# A nanobody against the nucleoid-associated protein BK004_00555

The target was BK004_00555, a bacterial nucleoid-associated protein, of which the sequence here may be a single domain. Its binding site was mostly helical, formed by stretches near the two ends of the chain.

Target sequence: MFNKLKQFKDLRSQAKTLQSALAEETVEVEKDGVTITMNGNQEITAVDVSPSLLSPEKKQQLESAIKTANTSAIEKTKRIMAKKMQSMGGLEGLGLK

Starting nanobody: EVQLVESGGGTVQPGGSLRLSCEVSGTGFSILVAGWDRQAPGKQRELVATIFSNGETDYADSVKGRFAISRDKDKNTVYLEMNNLKPEDTAVYYCDVVFILGSVPVLFHSWGQGTQVTVSS

The predicted pose of the binder on its target:
């Protein structure tokens, strides 16, 4: 029996479940004295900066470390997203063939 | 981030017509399914129309033959044509979509803030 209303309701529920599960995932990345903590929905939840970077002479090092740590954190969250989707059966598990 | 803005609501007499619009904005998204829900005072939210990316549509029995959902892929806009409106159609109407972002294989769902439709004599 084919029911597109039910199919849409199921997809909305699955999206909500996935987003809730991703919110519970955490990645932590450290680069050159900067630590960024990010959840699976790519929200930064904490930033820690080593006191050794808190001088004018370290400005460029700090800026570079922030950029690198953020990029690495985002990449890790993408891998978590992909793994979570695979554990749910991918697109076949969502009925989108 | 994907944002949805509904418009086109208002007050009409029984038998009248309205056309609701839902503009979906953002970058790097693809809509897989869109729909319209409604919520009348004191009642639960009801999904009344849906349109899938392949063009297939479906409707709640209460609106079949009177409502038509469509979308404009070029404008990322979803429409609900409502004809032969009845007092029981009075509700806040919400647009919602299930979508993906870029190459990330994760489903997202987002609601609009709603637009009021009032059918009264």
């Amino acid at each position: 029996m084919f029911n597109k209303l039910k199919q849409f309701k199921d997809l909305r529920s699955q999206a909500k479940t996935l987003q809730s599960a991703l919110a519970e995932e955490t990645v932590e990345v450290e680069k050159d004295g900067v630590t960024i903590t990010m959840n699976g929905n790519q929200e930064i939840t904490a930033v820690d900066v080593s006191p050794s970077l808190l001088s004018p002479e370290k400005k460029q090092q700090l800026e570079s470390a922030i950029k690198t740590a953020n990029t690495s954190a985002i990449e890790k969250t993408k891998r978590i997203m992909a793994k979570k989707m695979q554990s749910m059966g991918g697109l076949e598990g969502l009925g989108l063939k | 981030e994907v944002q949805l803005v509904e418009s086109g609501g208002g007050t009409v007499q029984p038998g009248g017509s309205l056309r609701l619009s839902c503009e979906v904005s953002g970058t790097g998204f693809s809509i897989l399914v869109a729909g319209w829900d409604r919520q009348a005072p004191g009642k639960q939210r009801e999904l009344v129309a849906t349109i899938f990316s392949n063009g297939e549509t479906d409707y709640a029995d209460s609106v079949k033959g009177r409502f038509a959902i469509s979308r404009d892929k070029d404008k990322n806009t979803v429409y609900l044509e409502m004809n032969n409106l009845k007092p029981e159609d009075t509700a806040v109407y919400y647009c919602d979509v299930v979508f993906i972002l870029g190459s990330v294989p994760v489903l997202f769902h987002s609601w609009g803030q709603g637009t009021q439709v009032t059918v009264s004599s």

All structures and changes in binding were computed, and none was measured. Numbering runs sequentially along each chain, without an antibody scheme, and every replacement was made in the binder.

At the start, the binder's V33, L47, F52, D96 and V98 surrounded the target's F8. Its D37 and D96 formed salt bridges with target R12, and its E56 with target K4. CDR3 reached across to the target's L18, M81 and neighboring residues.

## CDR2 and its neighbors on the N-terminal helix

Round 1 made the replacement D58R, which gave a much poorer predicted binder. In CDR2, D58 had lain against target K4 and L5 and hydrogen-bonded to the K4 backbone. The variant could not be placed reliably on the target. Aspartate suits backbone NH groups near the start of a helix, whereas arginine probably lost that bond and put positive charge beside a lysine.

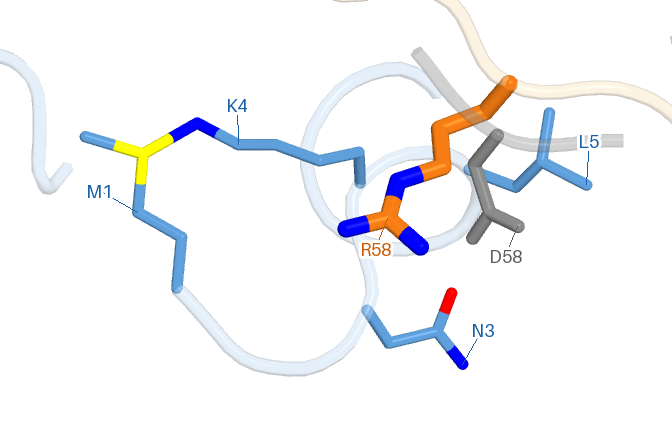
D58R beside target M1, N3, K4 and L5, with the old side chain gray, the new one orange and target residues blue. The close-ups each come from a single predicted structure, whose polar contacts are dashed; only those that persist from model to model count as bonds in the text.

With V33G, G35L, F52A and F108P in round 2, the modelled interface deteriorated severely, leaving no dependable binding geometry. Binder V33 and F52 had both touched target F8, G35 had grazed it, and F108 had met target Q19. Stripping hydrophobic cover from F8 was a plausible cause, though no replacement was isolated.

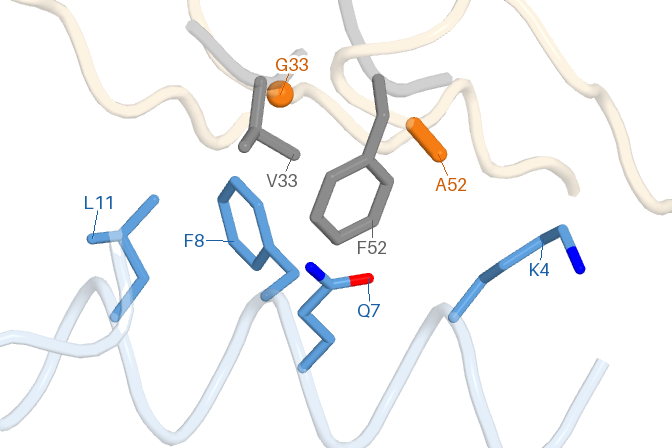
F52A and V33G near target K4, Q7, F8 and L11.

Round 3 combined T50I, D58F and P105W, and the predicted binder was far poorer. Binder T50 and D58 had rested on target K4 and L5, and P105 on target A82. Phenylalanine could not supply the aspartate's hydrogen bond, but with the complex uncertain, any of the larger side chains might have been responsible.

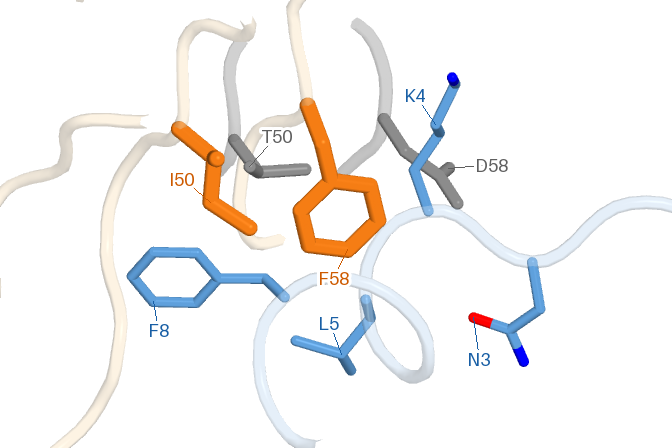
T50I and D58F near target N3, K4, L5 and F8.

G35L, D58G, Y59L and L107F, in round 4, made the modelled interface much worse and yielded no trustworthy arrangement. Binder G35 and Y59 had made only glancing contact, while L107 had lain against target A15, L94 and L96. Loss of the D58 side chain and crowding at position 35 were both possible explanations.

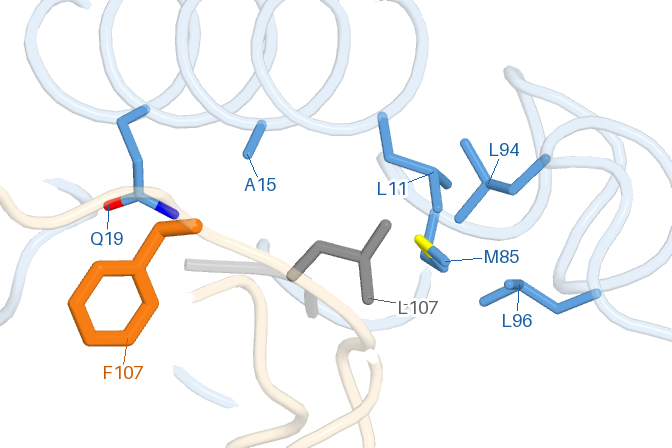
L107F overlaid on the earlier design's pose, with target L11, A15, Q19, M85, L94 and L96.

Round 5 introduced V33F, T50K and F52L, producing a far poorer predicted binder with no well-defined position on the target. These replacements reshaped the surface that had held target F8 and put a lysine near target K4. Poor fit or charge repulsion may have contributed. The starting nanobody remained the best design so far.

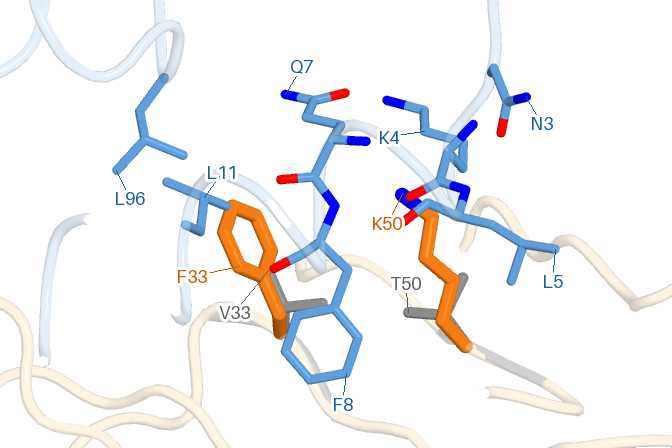
T50K and V33F superimposed on the earlier design's pose, with target N3, K4, L5, Q7, F8, L11 and L96.

## CDR3 between the helices

In round 6, V98L, P105E, V106Y and H109Y improved the modelled interface. Binder L98 kept the valine's contacts with target F8, L11 and R12, while E105 lay against target L91 where proline had met A82. Y106 retained target L18 and M81, reached L22 and hydrogen-bonded to the L18 backbone. Y109 added target K16 to its contact with R12.

Elsewhere, the binder's L107 gained target M85 and I100 gained L91, while its F108 left Q19 and W111 left R12. Tyrosine offers both a broad ring and a hydrogen-bonding tip, which may have suited this surface, but the credit belonged to the group. All four replacements were carried forward.

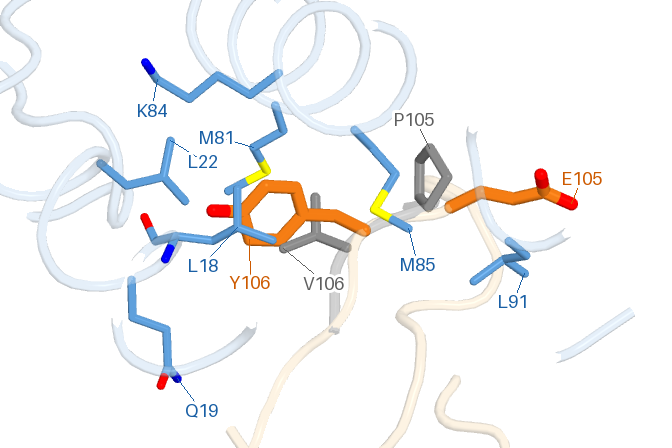
V106Y and P105E among target L18, Q19, L22, M81, K84, M85 and L91.

## The surroundings of F8 and the loop edges

Round 7 tried V33Y, F52I and D58S, and the result was a poorer predicted binder than the best design so far. Binder Y33 gained a hydrogen bond to target Q7 and contact with L11. However, I52 kept only target K4, and S58 lost the aspartate's backbone bonds to K4 and L5. The losses in CDR2 apparently outweighed the new contacts.

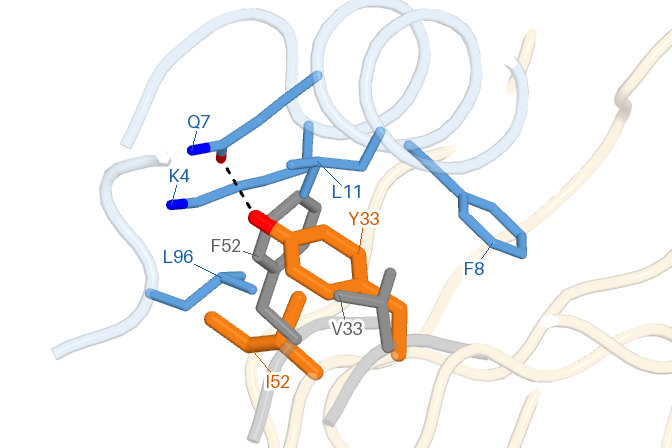
V33Y and F52I with target K4, Q7, F8, L11 and L96.

The modelled interface also deteriorated with F52W, Y59R, S103A and L107W in round 8. Binder W52 added target L11, and W107 reached Q14, L91 and L94 and bonded to the L11 backbone. Positions 59 and 103 contributed little before or after. Meanwhile, binder D58 lost its bond to target L5, I100 left L91 and V104 left K78, suggesting that the bulkier rings had displaced their neighbors.

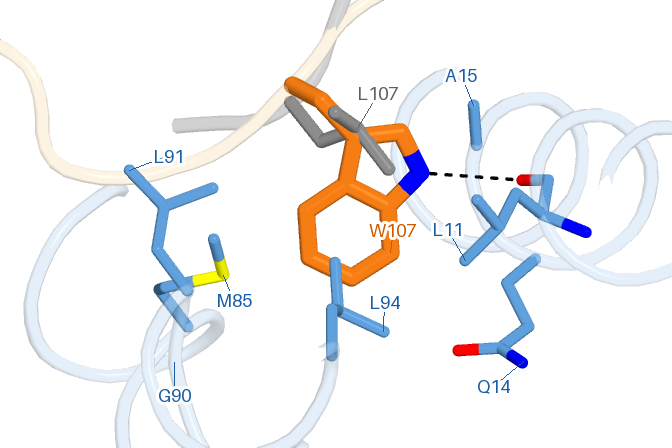
L107W with target L11, Q14, A15, M85, G90, L91 and L94.

L101Y alone, in round 9, left predicted binding about the same and was not kept. Neither side chain at this CDR3 position touched the target consistently, although binder Y106 picked up target M85.

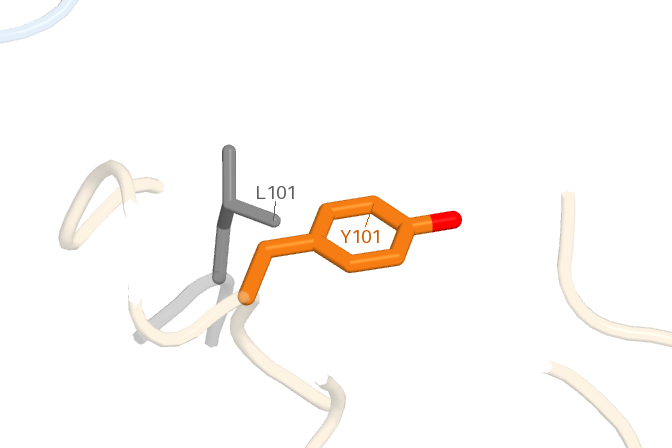
L101Y, with no target residue close enough to draw.

Round 10 tested G35I and gave a poorer predicted binder. Isoleucine pressed against target F8, which glycine had only brushed, but binder F52 and D96 lost F8, and D37 lost its salt bridge to target R12. The glycine probably left room for the helix to settle, a reading consistent with both earlier variants carrying G35L.

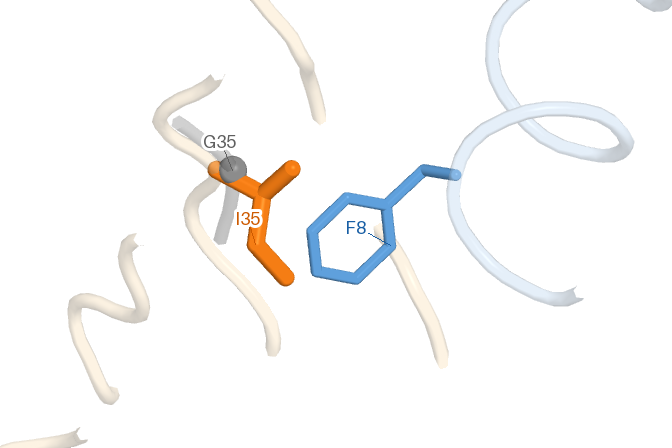
G35I beside target F8.

In round 11, S30E left the modelled interface essentially unchanged and was set aside. This CDR1 position had no lasting target contact as either serine or glutamate.

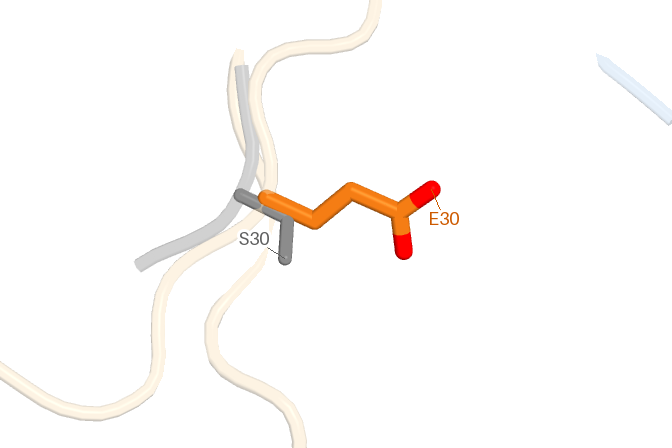
S30E, with no target residue within drawing range.

T50A, F52L, D58S and I100N made a poorer predicted binder in round 12. Binder A50 touched target F8 instead of K4 and L5, and L52 merely skimmed K4. S58 kept the backbone bond to L5 but lost that to K4, while N100 still met target L91. A weakened CDR2 grip was the likeliest reading, without singling out one replacement.

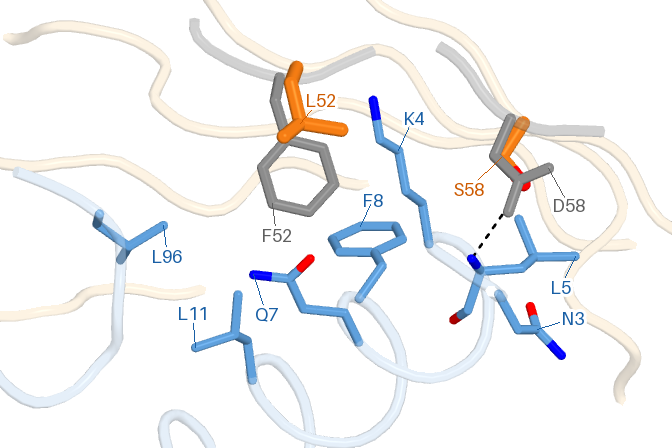
D58S and F52L near target N3, K4, L5, Q7, F8, L11 and L96.

Round 13 made I100T, with little effect on predicted binding, and it was not retained. The smaller threonine lost steady contact with target L91. Binder L107 also left target M85 and L96, while Y106 gained M85. The isoleucine therefore seemed dispensable.

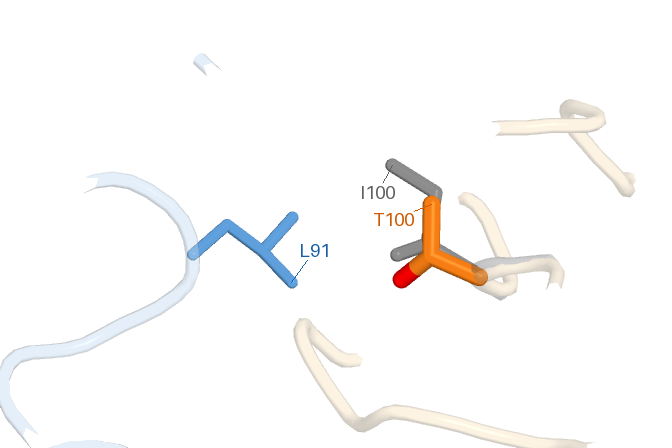
I100T near target L91.

Round 14 brought S30E, I100T and L101Y together, and the modelled interface improved. Binder E30 now formed a salt bridge with target K97, T100 kept contact with L91, and Y101 still had no steady partner. Target M85 passed from binder L107 to Y106. Each replacement had been neutral alone, so the gain appeared to depend on combining them, perhaps through a small shift of the loops. This became the best design so far.

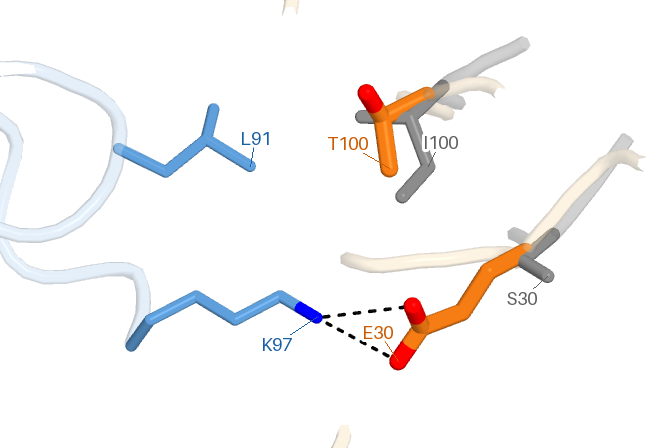
I100T and S30E with target L91 and K97.

F52P, in round 15, produced a much poorer predicted binder. The phenylalanine had spanned target K4, Q7 and F8, whereas proline scarcely reached K4, and binder D58 lost its bond to the L5 backbone. This single replacement supported the value of the ring, although proline may also have distorted CDR2.

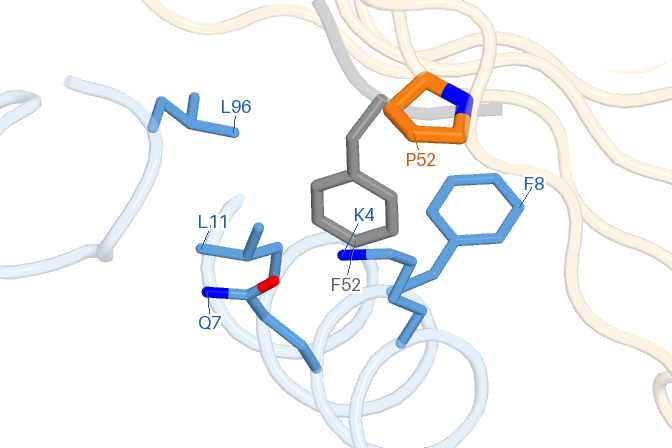
F52P near target K4, Q7, F8, L11 and L96.

With G102N in round 16, the design became a better predicted binder, and the replacement was kept. Neither residue made steady target contact, so the contacts did not explain the gain.

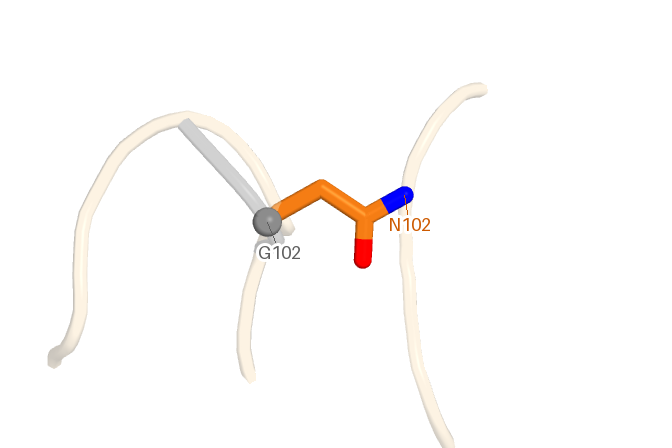
G102N, with no target residue near enough to show.

Round 17 made L98S, and the modelled interface deteriorated sharply, with no reliable placement on the target. Binder L98 had lain against target F8, L11 and R12. Valine had made the same contacts, so the small, polar serine probably failed to fill a spot suited to a branched hydrophobic side chain.

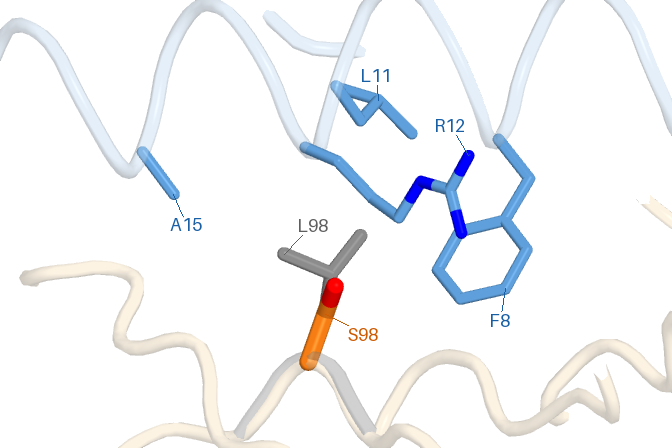
L98S laid over the earlier design's pose, with target F8, L11, R12 and A15.

## The whole interface

The best design overall came from round 16 and carried S30E, V98L, I100T, L101Y, G102N, P105E, V106Y and H109Y. It was a far better predicted binder than the start, with a confidently modelled interface.

Final nanobody: EVQLVESGGGTVQPGGSLRLSCEVSGTGFEILVAGWDRQAPGKQRELVATIFSNGETDYADSVKGRFAISRDKDKNTVYLEMNNLKPEDTAVYYCDVLFTYNSVEYLFYSWGQGTQVTVSS

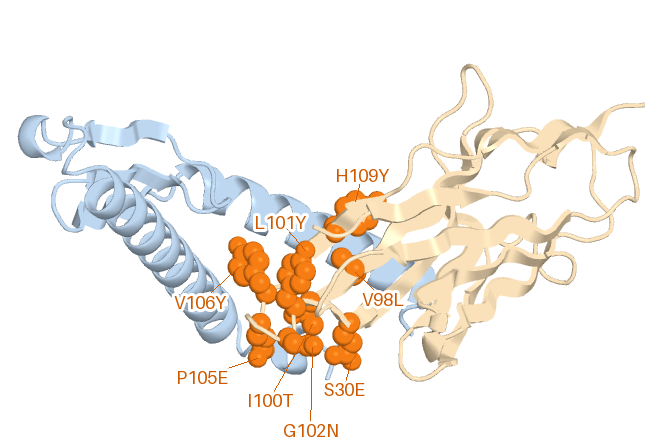
The final complex, with the target pale blue, the binder pale orange and side chains that differ from the start as orange spheres.

The predictions favored a snug hydrophobic seat for target F8, built from binder V33, L47, F52 and L98, with glycine leaving space at position 35. They also favored acidic partners along the N-terminal helix: binder D37 and D96 for target R12, E56 for K4, and D58 for the backbone of K4 and L5.

In CDR3, the favored design had Y106 against target L18, L22, M81 and M85, L107 against A15 and L91, and Y109 along R12 and K16, though these positions were never tested singly. Binder positions 30 and 100 to 102 tolerated change, but the salt bridge from E30 to target K97 was not among the final contacts.

The clearest things to avoid, according to the predictions, were arginine at binder position 58, proline at 52, bulk at 35 and a small polar side chain at 98. New contacts were not favored when they came at the expense of the hold on target K4, F8 and R12.